Engineer: A loop proline, surrounded by hydrophobic side chains, marks this site on a DUF4923 family protein from Pontibacter. The binder is a nanobody, numbered sequentially rather than by an antibody scheme.

Target: MKKLKFLSYLIATLLMVTTVSCDDDDDDALPNNTSLLTASEWTGDKVYFQGMDVTNNPLSPIDVKSVKITFKSDGTYSGQIEGVSKSGTWEFNQTETQIIMDKDTNDELIADIKRLTSTEFWAEGDFAGVGEDVEIRFVH

Starting binder: EVQLVESGGGLVQAGGSLGLSCSASGLNFLFFVMGWYRQAPGKQREFVARITSSGITEYADTVKGRFTISRDNAKNTVYLQMNSLKPEDTAVYYCSSLFLDVKQYWGQGTLVTVSS

Backbone model:
């Protein structure tokens, strides 16, 4: 018992001494999900429903190319859909697998992040508010 | 809960005009194709007009040139302006909201009577 605690303490001390400072350059060279999401305005490109591209379906849920959205690192967003402006708050969930829009409001939306790169952002959720998930694919 | 509430129905003389409106709630309006259908006594419900969130319209041949569908996305409201009304336009008019071909919601309807 006491010998095992002493060994754990010694290991923890050794780990403290081996810090590597590979600061600003590595962070700047390797984008994180926040920097990817907030880099510039996203424009809607495609909408999928149940694995099918419905972007050009005459009954498509939206004119997806009219959708513009900008995320800011301060946790706010602004955008428009069909000429209707909207703004609010955003955050990732703990694993950064979901984006939570307008958390703790009546307009709260949780979407699954299907892809996030320097040029593509794909999110799937109940955007219509009727229990049917759609995937919206954005580009910039 | 999705609710569609029509208003504006009534009695009108042939050749007259009437405007219908429909307020939608319980859905994100921008994600729906809005439309109007009608059902005359003893007949099946028939398509009248529809409008996408971006404003693309389609009309039944029987109403082209006389009816105009429009929508106000900020007010969650769809309209049907009916001009040059005929007795055969007499029907209960239903507001509809459509999410692809998967979910369709209906209002309770509003009666339009066109007298000769």
């Amino acid at each position: 018992m006491k010998k095992l605690k002493f060994l754990s303490y010694l290991i923890a001390t050794l780990l403290m001494v081996t810090t590597v400072s590979c600061d600003d350059d590595d962070d700047d060279a390797l984008p994180n999900n926040t920097s990817l999401l907030t880099a510039s305005e996203w424009t809607g490109d495609k909408v999928y429903f149940q694995g099918m591209d419905v972007t050009n379906n005459p009954l498509s849920p939206i004119d997806v190319k009219s959708v513009k959205i900008t995320f800011k690192s301060d946790g706010t967003y602004s955008g428009q859909i069909e000429g209707v402006s909207k703004s609010g708050t955003w955050e990732f969930n703990q694993t950064e697998t979901q984006i939570i829009m307008d958390k703790d409001t009546n307009d709260e939306l949780i979407a699954d992040i299907k892809r996030l790169t320097s040029t593509e952002f794909w999110a799937e959720g109940d955007f219509a508010g009727v229990g049917e998930d759609v995937e919206i694919r954005f580009v910039h | 809960e999705v609710q569609l509430v029509e208003s504006g129905g009534g009695l009108v003389q042939a050749g007259g005009s009437l405007g219908l409106s429909c307020s939608a709630s319980g859905l994100n309006f921008l994600f729906f194709v809005m439309g109007w259908y009608r059902q005359a006594p003893g007949k099946q419900r028939e398509f009248v007009a529809r409008i996408t969130s971006s404003g693309i319209t389609e009309y039944a041949d029987t109403v082209k040139g006389r009816f105009t569908i429009s929508r106000d996305n900020a007010k969650n409201t769809v309209y049907l302006q009916m001009n040059s009304l005929k007795p055969e336009d007499t029907a209960v008019y239903y507001c509809s909201s459509l999410f692809l071909d998967v979910k369709q919601y209906w209002g309770q309807g509003t009666l339009v009577t066109v007298s000769s």

Analyst: None of these binders has been made or tested, so structures and outcomes alike are predictions. Substituted residues are always the binder's, and their contact partners the target's.

Engineer: In CDR1, Phe32 rests against Ala128 and Val130. What does phenylalanine 32 to glutamine do to the strength of the complex?

Analyst: It is predicted to strengthen it, making this variant the current lead. Gln32 hydrogen-bonds to the Ala128 backbone, which may suit this loop better than a ring does.

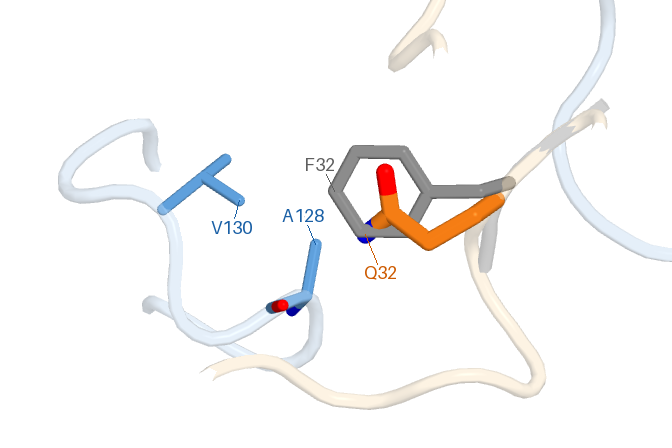
Phenylalanine 32 (gray) to glutamine (orange), with target Ala128 and Val130 (blue). Only one of the repeated predictions is pictured each time, with dashes for its possible hydrogen bonds; some don't hold up in repeat predictions, and the text doesn't count them.

Engineer: Arg50 grazes Leu59, while CDR3's Phe99 contacts Phe49, Pro61, Ala128, Val130, Glu132 and Val134. Good or bad for binding: arginine 50 to proline with phenylalanine 99 to leucine?

Analyst: Very bad, by prediction, and no reliable pose emerges. Proline could distort its strand, or leucine underfill the hydrophobic patch.

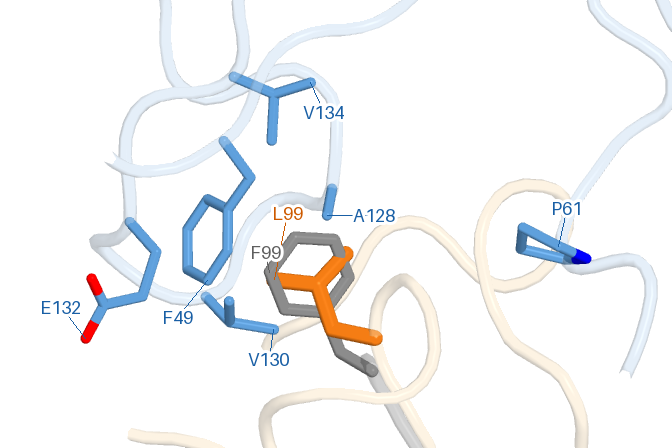
Phenylalanine 99 to leucine, with target Phe49, Pro61 and Val134.

Engineer: CDR2's Ser54 brushes Asp63 and Glu82; Leu100 meets Phe49 and Pro61. Evaluate the effect on affinity of serine 54 to tyrosine with leucine 100 to methionine.

Analyst: Predicted affinity increases, and both are carried forward. Tyr54 bonds to the Ser60 backbone and lies against Ile62 and Asp63, while Met100 also reaches Val54. Either could help by covering more surface.

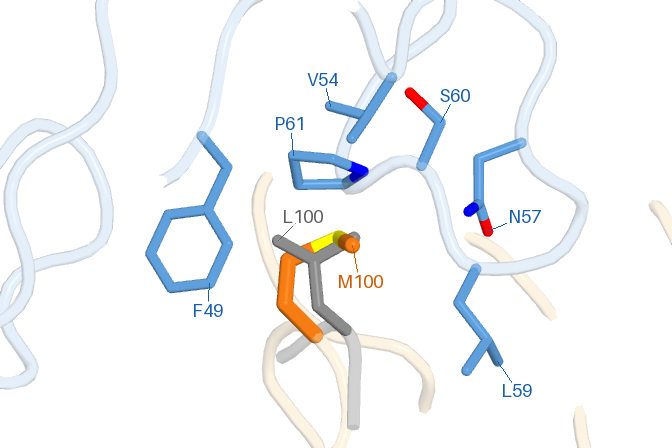
Leucine 100 to methionine, with target Phe49, Val54 and Pro61.

Engineer: Leu30 touches Ile81 and Val84; Thr52 skims Pro58. What do leucine 30 to isoleucine and threonine 52 to serine do to the complex?

Analyst: They greatly weaken it in the model. Ile30 loses Val84, binder Gln32 loses its hydrogen bond, and binder Tyr54 switches partners, suggesting a shifted fit.

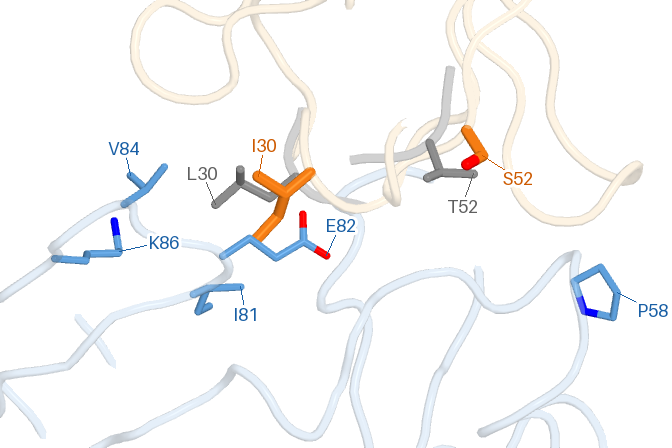
Leucine 30 to isoleucine and threonine 52 to serine, with target Pro58, Ile81 and Val84.

Engineer: Ser53 bonds to the Pro61 backbone; Met100 contacts Phe49, Val54 and Pro61. Good or bad: serine 53 to isoleucine with methionine 100 to alanine?

Analyst: Very bad for predicted binding. Ile53 presses against Ser60, Pro61 and Ile62 without that bond, and Ala100 retains only Phe49. Either loss could be responsible.

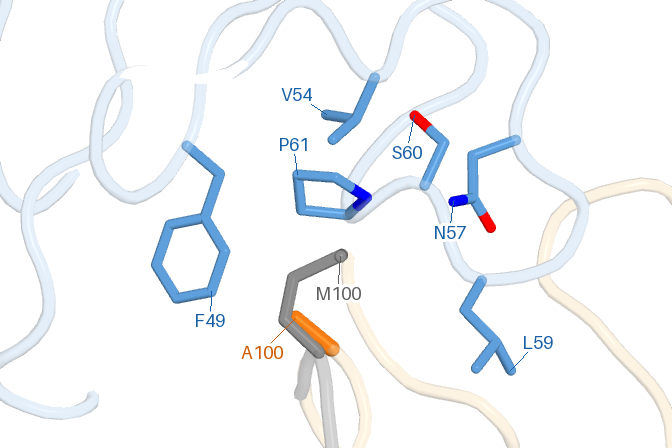
Methionine 100 to alanine, with target Phe49, Val54 and Pro61.

Engineer: Evaluate leucine 30 to isoleucine alone, at the contact with Ile81 and Val84.

Analyst: No discernible effect on computed affinity, so leucine stays. Ile30 keeps both partners, suggesting that the earlier drop involves binder Ser52 or the combination.

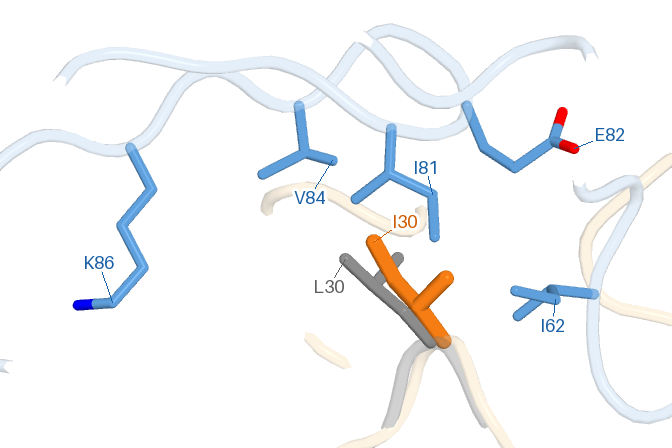
Leucine 30 to isoleucine, with target Ile81 and Val84.

Engineer: Val33 has no stable contact, and Thr52 just reaches Pro58. What do valine 33 to tryptophan and threonine 52 to serine do to the complex?

Analyst: They are predicted to strengthen it, and both join the current lead. Trp33 lies against Leu59 and bonds to the Leu59 and Ser60 backbones; Ser52 makes no lasting contact. Tryptophan's hold on the loop is a plausible cause, though it isn't isolated.

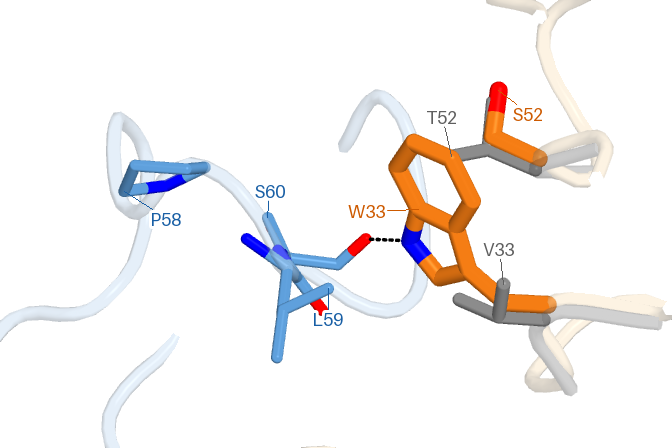
Valine 33 to tryptophan and threonine 52 to serine, with target Pro58, Leu59 and Ser60.

Engineer: Asn28 bonds to the Phe127 and Ala128 backbones. Good or bad: asparagine 28 to threonine?

Analyst: Neither, by prediction, so asparagine stays. Thr28 makes the same bonds, so another small polar residue apparently serves.

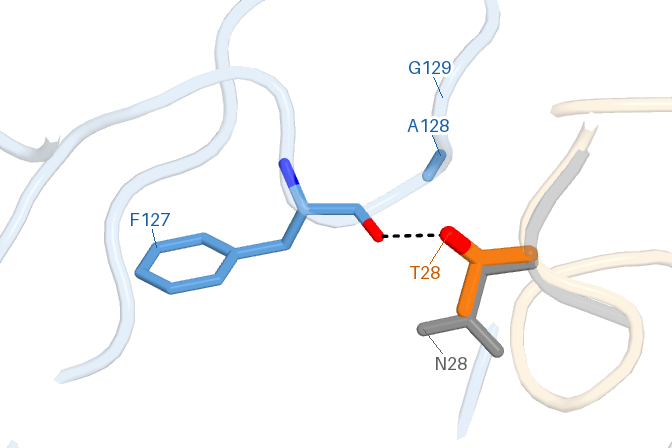
Asparagine 28 to threonine, with target Phe127 and Ala128.

Engineer: Leu30 sits against Ile81 and Val84, and Tyr105 against Val130. Evaluate leucine 30 to lysine with tyrosine 105 to phenylalanine.

Analyst: Expected affinity decreases. Both positions keep their partners, though binder Phe31 loses Ile81 and binder Phe99 loses Val134. A charge beside hydrophobic residues may cost something, as may the missing hydroxyl.

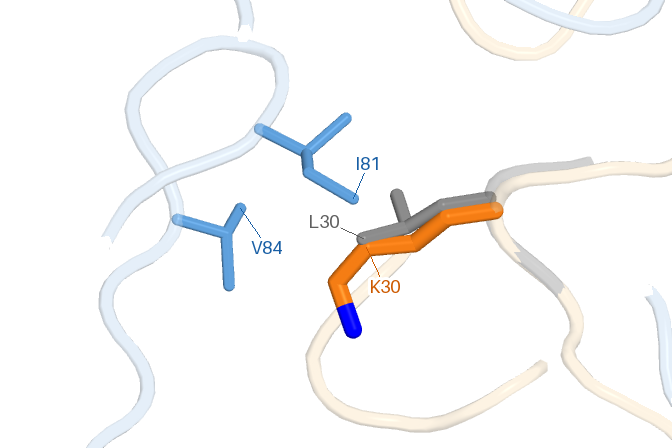
Leucine 30 to lysine, with target Ile81 and Val84.

Engineer: Asn28 holds Phe127 and Ala128; Leu98 touches Leu59. What do asparagine 28 to arginine and leucine 98 to serine do to the complex?

Analyst: They weaken it in the model. Arg28 trades the Phe127 bond for bonds to the Asp107, Glu108 and Asp126 backbones, and Ser98 lets go of Leu59. The new bonds seem not to repay the losses.

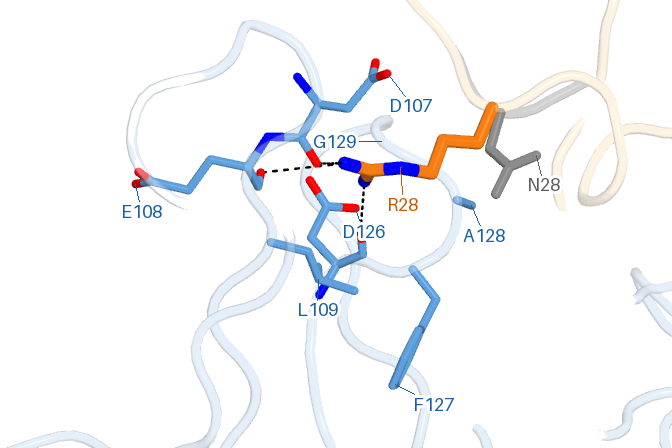
Asparagine 28 to arginine, with target Asp107, Glu108, Asp126 and Phe127.

Engineer: Trp33 grips Leu59 and Ser60. Good or bad: tryptophan 33 to histidine?

Analyst: Bad for predicted binding. His33 keeps both backbone bonds, but binder Tyr54 loses its Ser60 bond and binder Leu98 loses Leu59. The larger ring may help seat these neighbours.

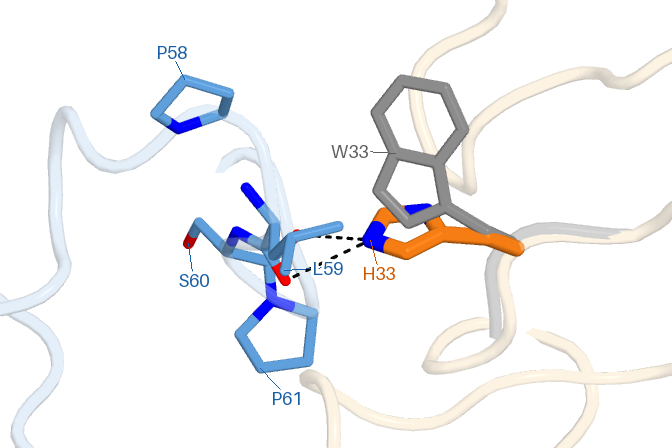
Tryptophan 33 to histidine, with target Leu59 and Ser60.

Engineer: Ser53 bonds to the Pro61 backbone, and CDR3's Val102 meets Phe49 and Glu132. Evaluate serine 53 to lysine with valine 102 to glycine.

Analyst: Predicted affinity decreases sharply, and the binder's placement becomes uncertain. Lysine may be too long to fit against the loop, or glycine may cost packing and loosen CDR3.

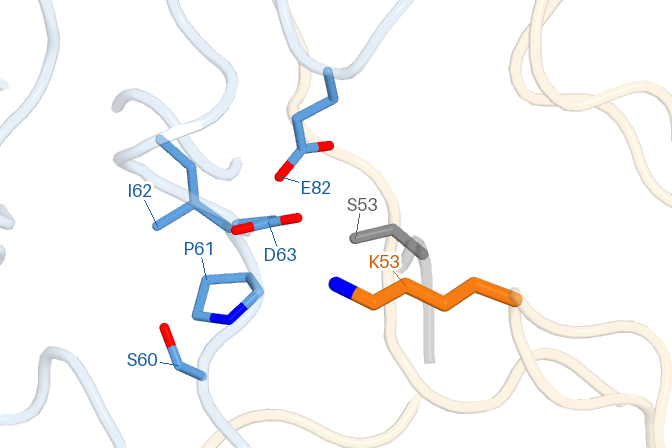
Serine 53 to lysine, with target Ser60, Pro61 and Ile62.

Engineer: Tyr54 bonds to Ser60 and covers Ile62 and Asp63. What does tyrosine 54 to glutamine do to the complex?

Analyst: It is expected to weaken it. Gln54 keeps only Asp63, probably because it cannot match the ring's reach and flat surface.

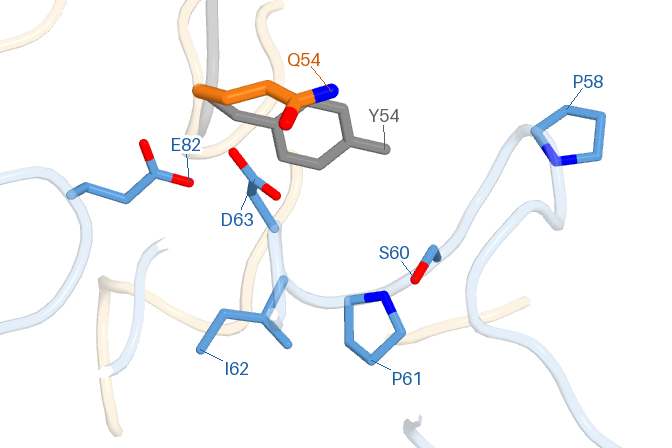
Tyrosine 54 to glutamine, with target Ser60, Ile62 and Asp63.

Engineer: Phe99 occupies the patch that includes Phe49, Pro61 and Val134, while Tyr105 leans on Val130. Good or bad: phenylalanine 99 to tyrosine with tyrosine 105 to asparagine?

Analyst: Very bad for modelled binding. Tyr99 loses Val134, Asn105 has no stable contact, and binder Trp33 loses its Leu59 bond. A hydroxyl may fit poorly in that largely nonpolar patch, or the ring at 105 may be missed.

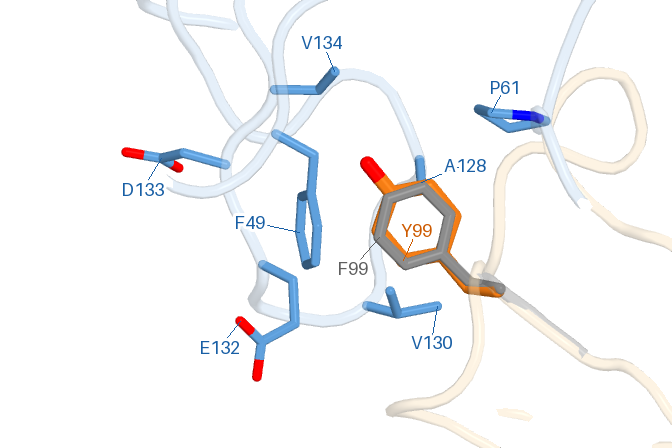
Phenylalanine 99 to tyrosine, with target Phe49, Pro61 and Val134.

Engineer: CDR1's Leu27 brushes Ala128, Gly129 and Val130; Tyr54 holds Ser60, Ile62 and Asp63. Evaluate leucine 27 to serine with tyrosine 54 to arginine.

Analyst: Computed affinity decreases steeply. Arg54 bonds to the Ile62 backbone and touches Asp63, without a salt bridge. Ser27 still only skims the target, but binder Gln32 loses its bond, so leucine may have supported the shape of CDR1. Either substitution could contribute.

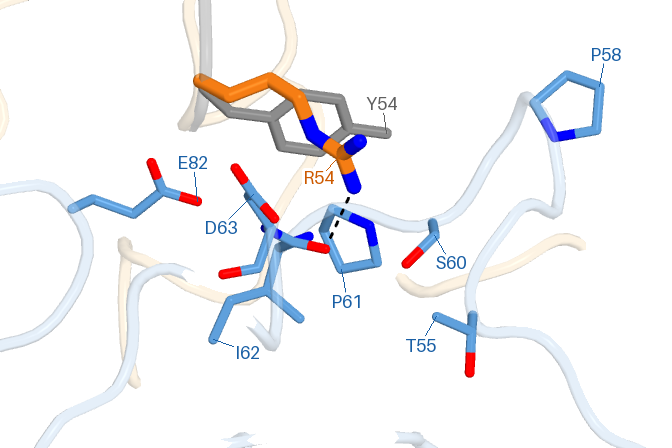
Tyrosine 54 to arginine, with target Ser60, Ile62 and Asp63.

Engineer: CDR1's Phe31 nestles among Pro61, Ile62, Ile81, Phe127, Ala128 and Ile136. What does phenylalanine 31 to proline do to the complex?

Analyst: It is predicted to weaken it greatly, leaving no dependable pose. Proline probably cannot fill that hydrophobic pocket, and it may also bend the binder's loop.

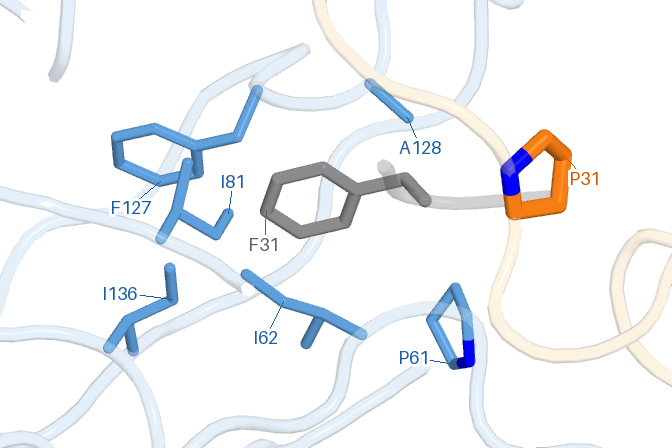
Phenylalanine 31 to proline, with target Pro61, Ile62, Phe127 and Ile136.

Engineer: Good or bad: phenylalanine 31 to glycine, in the same pocket?

Analyst: Very bad for expected binding, again without a trustworthy pose. A rigid replacement and a flexible one fare alike, which points to the missing ring as the shared cause.

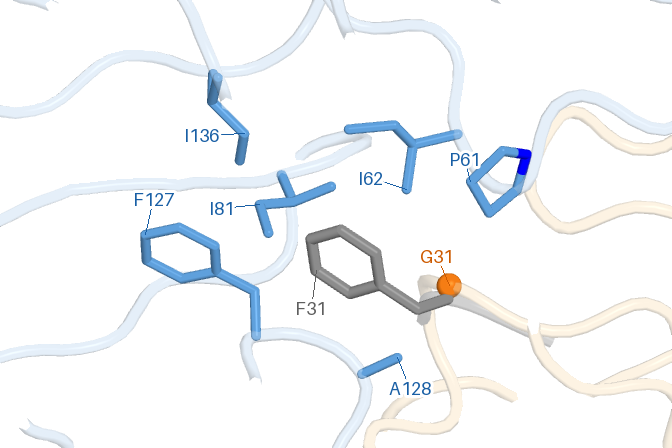
Phenylalanine 31 to glycine, laid onto the earlier design's pose, with target Pro61, Ile62, Phe127 and Ile136.

Engineer: Val102 touches Phe49 and Glu132. Evaluate valine 102 to histidine.

Analyst: No discernible effect on predicted affinity, so valine stays. His102 keeps both partners and hydrogen-bonds to Glu132, which also gains a salt bridge from binder Lys103. These polar gains may merely offset displaced water and lost packing, since binder Phe31 loses Ile81 and Lys103 loses its packing against Val130.

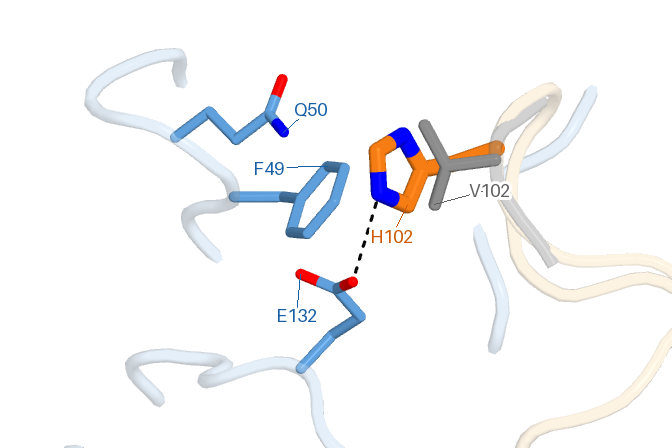
Valine 102 to histidine, with target Phe49, Gln50 and Glu132.

Engineer: Which design comes out best overall?

Analyst: The one combining phenylalanine 32 to glutamine, valine 33 to tryptophan, threonine 52 to serine, serine 54 to tyrosine and leucine 100 to methionine. It is predicted to bind far better than the starting nanobody, and its interface is modelled with confidence.

Final binder: EVQLVESGGGLVQAGGSLGLSCSASGLNFLFQWMGWYRQAPGKQREFVARISSYGITEYADTVKGRFTISRDNAKNTVYLQMNSLKPEDTAVYYCSSLFMDVKQYWGQGTLVTVSS

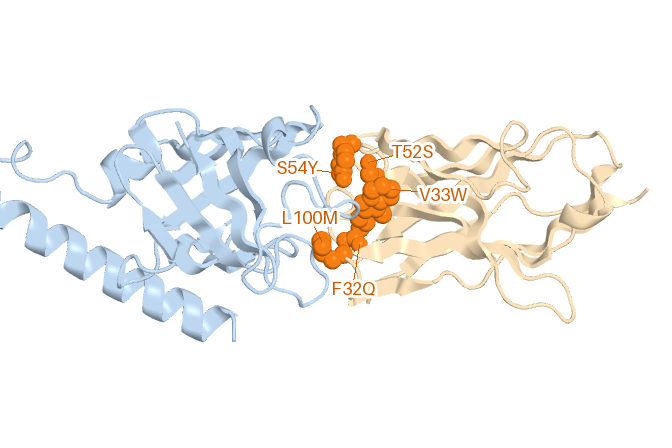
The whole final complex, with the target pale blue, the binder pale orange and the substituted side chains as orange spheres.

Engineer: What does this target want from a binder?

Analyst: The predictions favor two phenylalanines against target Pro61 and its hydrophobic neighbours. The case for binder Phe31 is direct, while that for Phe99 rests on paired substitutions. Around them, the favored binder has leucine or isoleucine at 30, leucine at 98, methionine at 100 and tyrosine at 105.

They also favor side chains that hydrogen-bond to the target's loop backbones: asparagine or threonine at 28, glutamine at 32, serine at 53, and the large rings of Trp33 and Tyr54, which pack as well as bond. Position 102 accepts valine or histidine.

They argue against removing the ring at 31, shrinking it at 33, or trading it for a flexible polar chain at 54. Less certainly, they disfavor bulk at 53, charge at 28 or 30, and very small residues at the CDR3 contacts. Extra hydrogen bonds alone do not ensure better predicted binding, particularly when they come at the cost of packing.